# A minibinder against a SnoaL-like domain

An arginine projecting from a target helix was the most distinctive residue of this site, where the starting binder surrounded it with acidic and aromatic side chains. The target was a SnoaL-like domain-containing protein from unclassified Candidatus Saccharibacteria, and the binder had 82 residues. Every structure and binding effect described here was predicted by computer, not measured.

Target sequence: MSSNGKFDIKNLKRAWESGDVSQLMANYAEGFKQTEMDASTPPSNPRLRTRQQFADVVESGLARGAKMTLSNLVPGQKQAAYGFSCLMPSGVKMVGNTILELKNGKIIKDTTVQVLDK

Starting binder: MLTPKDEKKLKKLLKKRYKELNGEKSKEADKLIDKMVKELAKAKNKKERYKVYDKYERIFAKKGLYSEVIFYAHRFLSKVFK

Here is the predicted structure of the unmutated complex.
Amino acid sequence: MSSNGKFDIKNLKRAWESGDVSQLMANYAEGFKQTEMDASTPPSNPRLRTRQQFADVVESGLARGAKMTLSNLVPGQKQAAYGFSCLMPSGVKMVGNTILELKNGKIIKDTTVQVLDK
Amino acid sequence: MLTPKDEKKLKKLLKKRYKELNGEKSKEADKLIDKMVKELAKAKNKKERYKVYDKYERIFAKKGLYSEVIFYAHRFLSKVFK
Repeated sequence: MSSNGKFDIKNLKRAWESGDVSQLMANYAEGFKQTEMDASTPPSNPRLRTRQQFADVVESGLARGAKMTLSNLVPGQKQAAYGFSCLMPSGVKMVGNTILELKNGKIIKDTTVQVLDK
Repeated sequence: MLTPKDEKKLKKLLKKRYKELNGEKSKEADKLIDKMVKELAKAKNKKERYKVYDKYERIFAKKGLYSEVIFYAHRFLSKVFK
């Protein structure tokens, strides 16, 4: 499903949960940047990813069998947000929240805070 | 199987990436990277490599270490073995 210039967070959820990397990445602008914080990326040195680095990590995880579930969707046109859980093929589970910044119907920034769920 | 040349390249890449993520060199992470790469070098196929990735992802996660280096290892070897 294509956007008519508006961001659709339900479409993002479907893309994440289907594991279709090409469909997922279509939601992300060329200049996209991610900031991710968790126990292994402390607030003083968060994980920073370019669009390509983000795509590479996501593709790696999905190719290995990671399962994403999005919840608590907060729609918007300048910002949006969602909660998520991710079960890694290793058995490691992450839960977190993401705030998205949007421009022209595409995601330009992702700020993610997550924690391990044993 | 992983050639000695690629094994050396992978070790250097992962230690460099870990230092960049961590902000400084970590002897603990470097030792774990050495162990993981040795296990990856002995793996005979994709299935065995995936078991090694899963094992070390759990180890890094449990210790609170940057597990992203596992993703870099996976990306590197995916290009080597296509």

That arginine, target Arg64, formed salt bridges with Asp54 and Glu57 on the binder's third helix. The fourth helix lay against target Val57, Ser60 and Met88, while the first reached target Arg47. Each variant was compared with the template, the best design up to that point. All mutations were in the binder.

## p.Asp54Tyr/p.Arg58Ile

With p.Asp54Tyr/p.Arg58Ile, the binder was predicted to grip the target worse. Besides Asp54's salt bridge, the template had a hydrogen bond from Arg58 to the backbone of target Ser90. Tyrosine lacks the charge and isoleucine the donor, but the variant could not be placed reliably, leaving its contacts unknown.

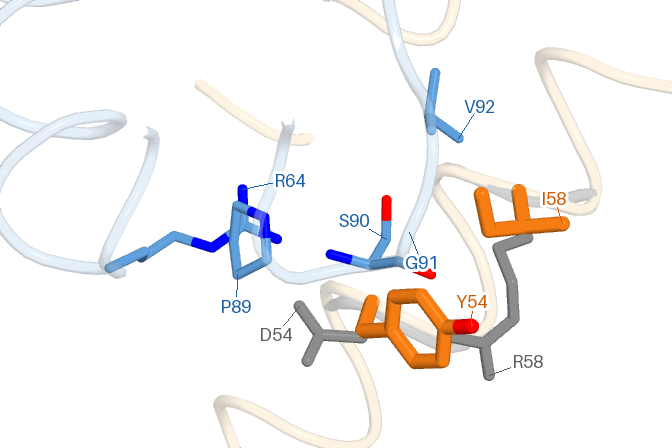
p.Asp54Tyr/p.Arg58Ile laid onto the template's pose near target Arg64 and Ser90, with old side chains gray, new ones orange and target residues blue. Only one of the repeated predictions is pictured each time, with dashes for its possible hydrogen bonds; the text goes by what most predictions agree on, which may be fewer bonds.

## p.Leu21Tyr/p.Ile70Trp

Carrying p.Leu21Tyr/p.Ile70Trp, the binder plausibly bound worse, according to the prediction. Leu21, in the first helix, had rested against target Arg47, while Ile70, in the fourth, only grazed target Arg64. Either larger ring might have crowded the interface, although no dependable pose emerged to show it.

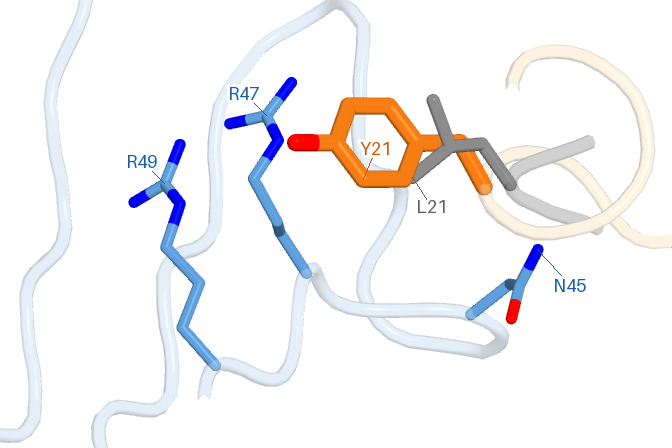
p.Leu21Tyr laid onto the template's pose beside target Asn45, Arg47 and Arg49.

## p.Arg58His

In the model, p.Arg58His rendered the binder less sticky toward the target, and its placement became uncertain. Histidine is shorter than arginine and probably could not reach the backbone of target Ser90. This single change suggested that Arg58 mattered in its own right.

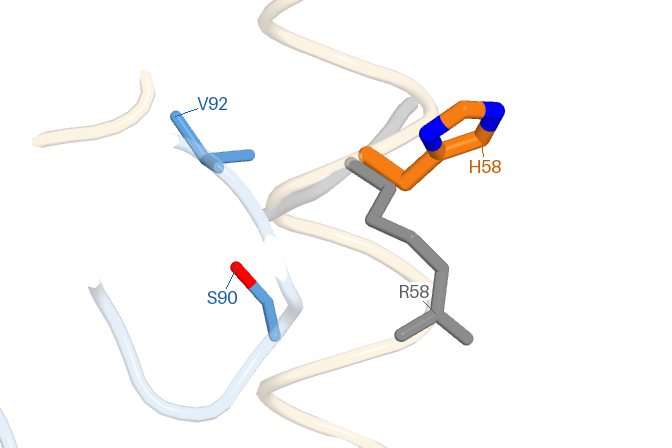
p.Arg58His laid onto the template's pose near target Ser90 and Val92.

## p.Asn22Gln/p.Phe71Trp

With p.Asn22Gln/p.Phe71Trp, the predicted grip improved. In the first helix, Asn22 had hardly reached target Asn45, whereas the longer Gln22 hydrogen-bonded to target Arg47 and the backbone of target Ser40. In the fourth, Trp71 kept phenylalanine's contacts with target Val57 and Met88 and spread across target Ser60, Gly61 and Arg64. Glycine's lack of a side chain presumably left room for the broad ring.

Binder Glu68 lost its salt bridge to target Arg47 and came near the like-charged target Glu36. Neither mutation could be credited alone, and both entered the template.

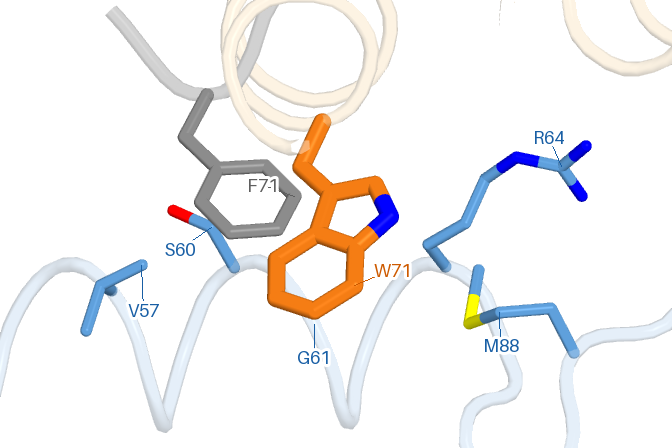
p.Phe71Trp against target Val57, Ser60, Gly61, Arg64 and Met88.

## p.Leu21Glu/p.Lys62Glu

The p.Leu21Glu/p.Lys62Glu variant was expected to bind worse. Leu21 had by now only brushed target Arg47; Glu21 formed a salt bridge with it and touched target Thr41. Position 62, in the third helix, made no lasting contact before or after. However, the binder shifted, Gln22 lost its bond to target Arg47, and Ala61 left target Val92. Those losses may have outweighed the new charge pair.

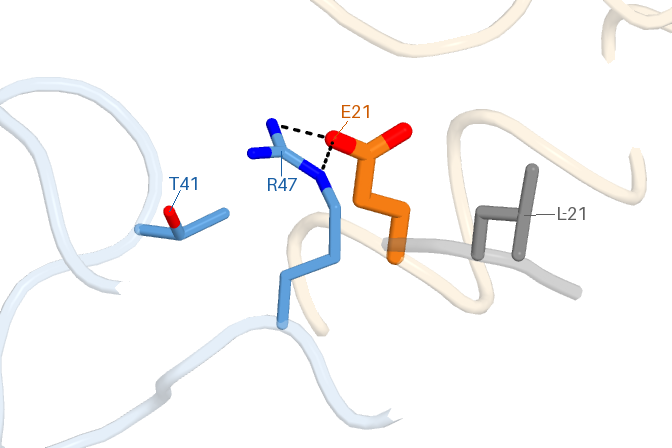
p.Leu21Glu beside target Thr41 and Arg47.

## p.Asp54Asn/p.Arg58Ser

The p.Asp54Asn/p.Arg58Ser pair left the modelled binder far less sticky, with no trustworthy pose. Asparagine kept aspartate's shape without the charge that paired with target Arg64, and serine was probably too short to reach the backbone of target Ser90. The cost could not be divided between them.

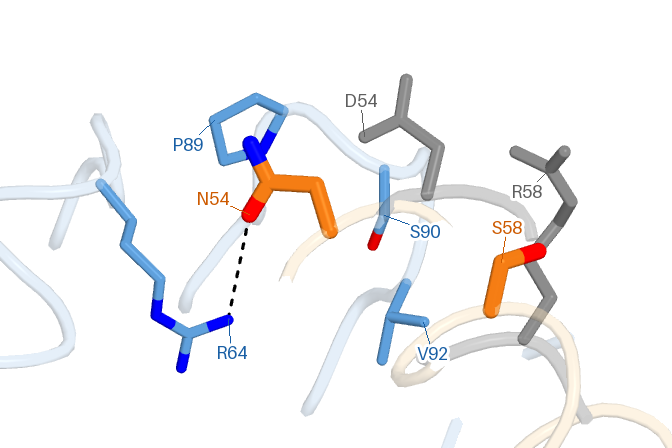
p.Asp54Asn/p.Arg58Ser near target Arg64, Pro89, Ser90 and Val92.

## p.Tyr50Met/p.Glu57Arg

With p.Tyr50Met/p.Glu57Arg, the binder was predicted to grip far worse. Both positions lay in the third helix. Tyr50 had only skimmed target Arg64, but Glu57 had packed against target Met88 and hydrogen-bonded to target Ser90. The variant's position was unresolved; one possibility was that Arg57 broke this arrangement and repelled the nearby target Arg64.

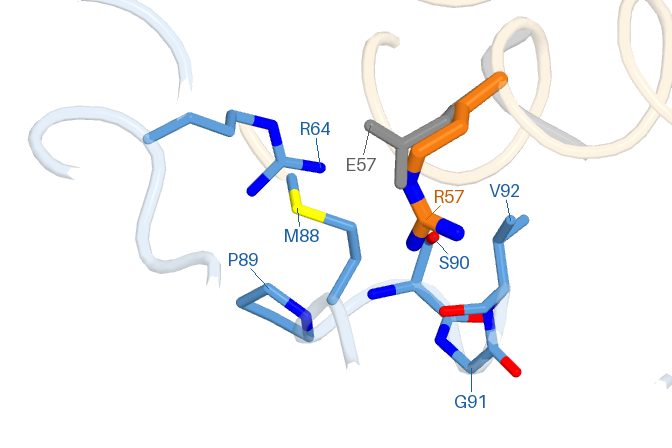
p.Glu57Arg laid onto the template's pose near target Arg64, Met88 and Ser90.

## p.Leu21Gln/p.Arg58Val

With p.Leu21Gln/p.Arg58Val in place, computed binding weakened. Gln21 lay more closely against target Arg47 than leucine had and made a backbone hydrogen bond with target Asn45. Val58 touched target Ser90 but could not replace arginine's hydrogen bond. Gln22 also lost its bond to target Arg47, and Trp71 left target Arg64. The result fitted a need for Arg58 without isolating it.

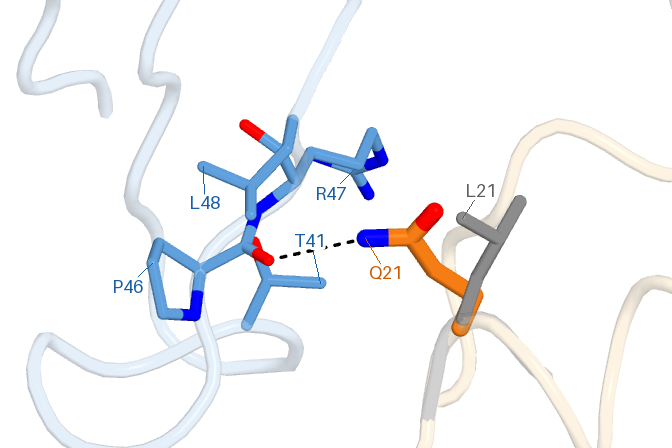
p.Leu21Gln near target Thr41 and Arg47, with the old binder laid onto the new pose.

## p.Ser67Val

In the prediction, p.Ser67Val made the binder stickier. Ser67, in the fourth helix, had no stable target contact, while valine packed against target Met88. A small nonpolar side chain probably suited the methionine better than a hydroxyl did, extending the patch already covered by binder Trp71. Val67 joined the template.

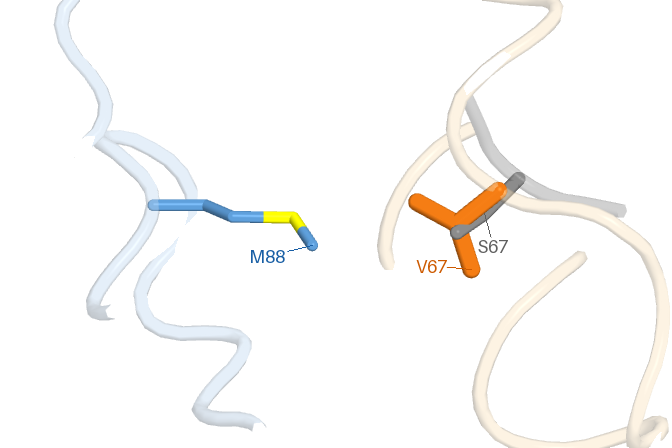
p.Ser67Val against target Met88.

## p.Tyr72Phe

With p.Tyr72Phe, the modelled grip strengthened. Tyr72, also in the fourth helix, had scarcely touched target Val57 and Ser60; phenylalanine settled against target Asp56 and Val57. Removing the hydroxyl may have let the ring approach without burying a polar group. Binder Leu21 also exchanged packing with target Arg47 for target Gln53. Phe72 was carried forward.

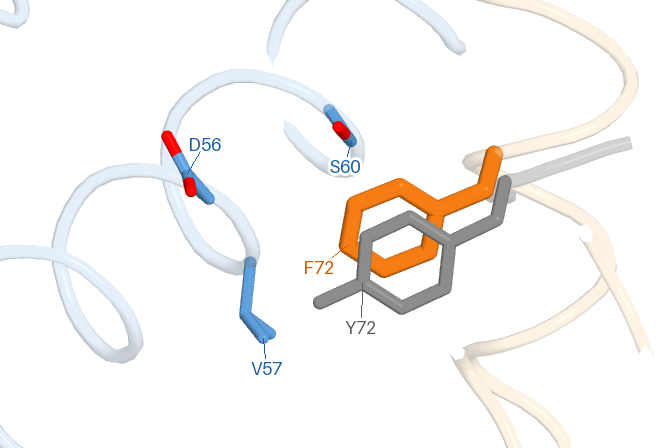
p.Tyr72Phe beside target Asp56, Val57 and Ser60.

## p.Glu68Asp

The p.Glu68Asp variant was expected to bind about the same. At this fourth-helix position, the shorter acid gained a salt bridge to target Arg49 and packing against target Val57, but remained near the negative target Glu36. Binder Trp71 lost contact with target Ala66. Gains and losses may have cancelled, and the template kept Glu68.

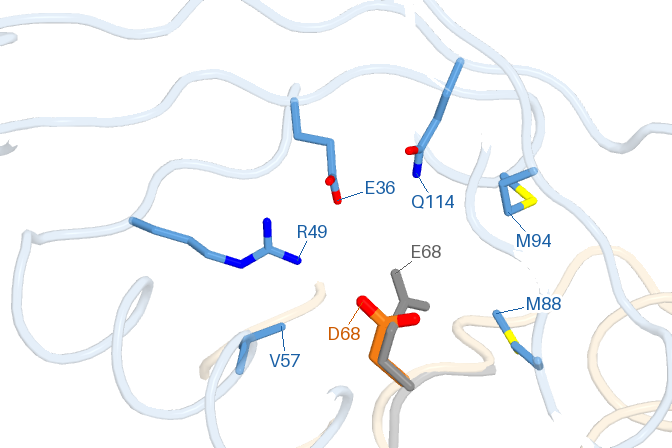
p.Glu68Asp among target Glu36, Arg49 and Val57.

## p.Ala61Tyr

The p.Ala61Tyr mutation rendered the binder far less sticky in the model. Ala61, in the third helix, had fitted against target Val92 and Leu116. Tyrosine touched target Met94 and Leu116 instead, while binder Glu57 lost its packing with target Met88 and Ser90, and Gln22 its bond to target Arg47. The ring seemed too large for this close approach, even on a hydrophobic surface.

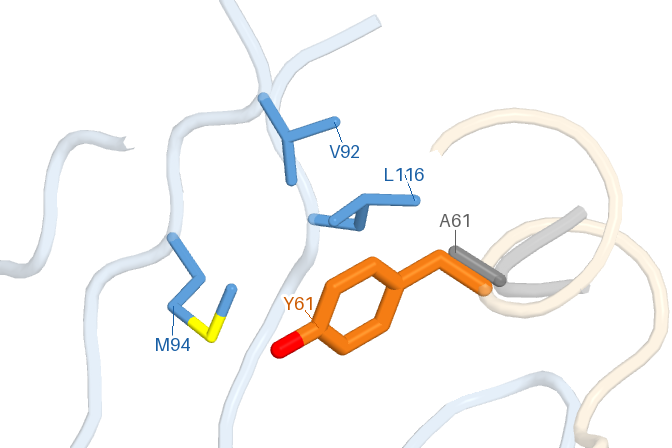
p.Ala61Tyr near target Val92, Met94 and Leu116, with the old binder laid onto the new pose.

## p.Leu21Glu/p.Tyr66Pro

With p.Leu21Glu/p.Tyr66Pro, the binder was predicted to grip better. Glu21 kept leucine's backbone hydrogen bond with target Arg47 and traded packing on target Gln53 and Val57 for salt bridges to target Arg47 and Arg49. In the loop before the fourth helix, Tyr66 had lain against target Arg47 and hydrogen-bonded to target Arg49; proline made only glancing contact with the former. Binder Glu68 also paired with target Arg49.

Removing the tyrosine may have opened these arginines to the acids. Glu21 had earlier appeared in a losing variant, with a different partner and template, so neither change earned sole credit. Both were retained.

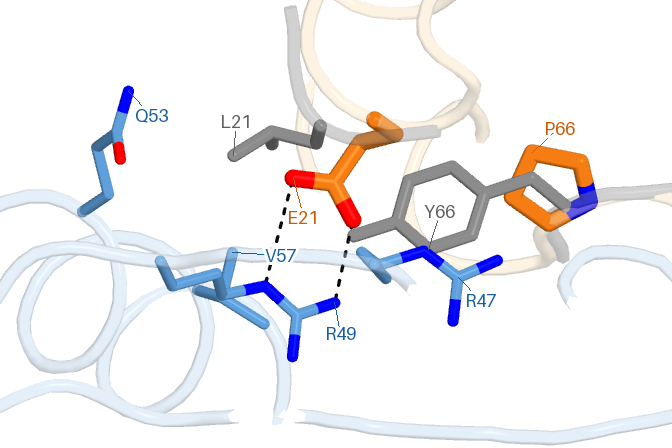
p.Leu21Glu/p.Tyr66Pro near target Arg47, Arg49, Gln53 and Val57.

## p.Glu57Thr/p.Ala61Ile

Once p.Glu57Thr/p.Ala61Ile was in place, predicted binding was far weaker and no convincing pose remained. Glu57 had linked target Arg64, Met88 and Ser90, and threonine lacked its charge and reach. Isoleucine added bulk where Ala61 met target Val92 and Leu116. Either change could have unseated the third helix.

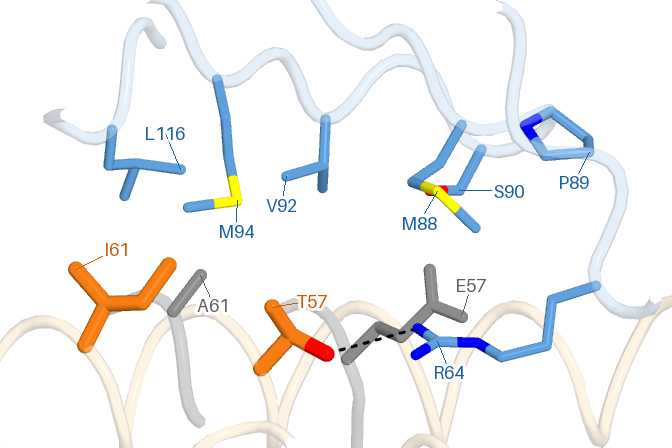
p.Glu57Thr/p.Ala61Ile near target Arg64, Met88, Ser90, Val92 and Leu116.

## p.Pro66Glu

In the model, p.Pro66Glu left the binder less sticky. Where proline had just brushed target Arg47, glutamate formed a salt bridge with it and a hydrogen bond to target Ser40. These contacts did not explain the decline; proline may have helped by stiffening the loop.

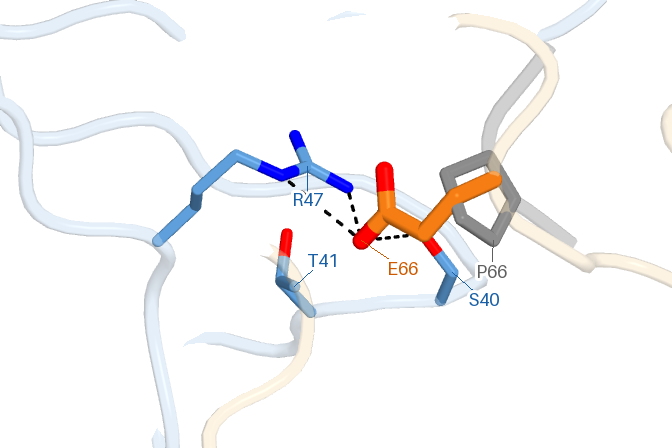
p.Pro66Glu beside target Ser40, Thr41 and Arg47.

## p.Glu68Gln

With p.Glu68Gln, the predicted grip was about the same. Neutral glutamine removed both the repulsion from target Glu36 and the salt bridge to target Arg49, touching them and target Val57 only lightly. The effects plausibly balanced, and Glu68 stayed.

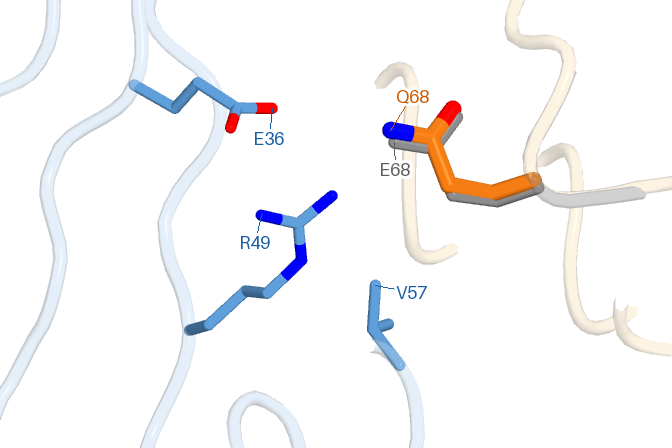
p.Glu68Gln near target Glu36, Arg49 and Val57.

## The resulting design

The best design carried p.Leu21Glu/p.Asn22Gln/p.Tyr66Pro/p.Ser67Val/p.Phe71Trp/p.Tyr72Phe. It was predicted to bind far better than the starting design, with a confidently modelled interface.

Final binder: MLTPKDEKKLKKLLKKRYKEEQGEKSKEADKLIDKMVKELAKAKNKKERYKVYDKYERIFAKKGLPVEVIWFAHRFLSKVFK

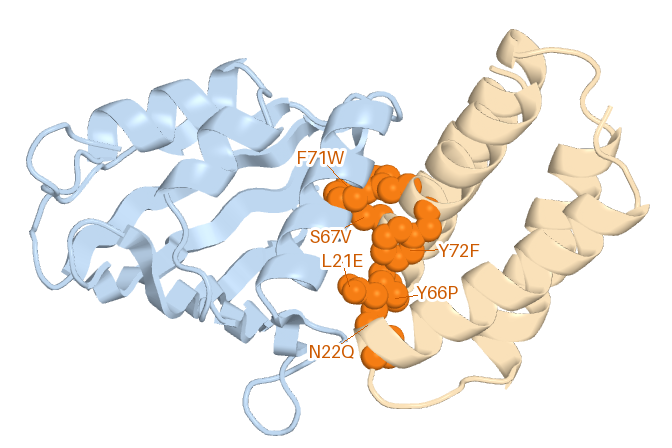
The final complex, with the target pale blue, the binder pale orange and side chains differing from the start as orange spheres.

## What this target wanted from a binder

The predictions favored a nonpolar center against target Val57 and Met88, built from binder Val67, Trp71 and Phe72. Beside it, they favored keeping the third helix's arrangement: acidic Asp54 and Glu57 for target Arg64, the long donor Arg58 for the backbone of target Ser90, and small Ala61 against target Val92 and Leu116.

Around target Arg47 and Arg49, the preferred combination was acidic Glu21, hydrogen-bonding Gln22 and Pro66 in the loop. Binder Arg17 and Arg75 paired with target Asp56, and Arg75 also with target Glu59, though neither was varied. Binder position 68 accepted glutamate, aspartate or glutamine.

The predictions argued against bulk at binder position 61, shorter side chains at 58, and variants lacking the acids at 54 or 57, although those acids were never replaced alone. An added salt bridge did not guarantee stronger predicted binding, as Glu66 showed.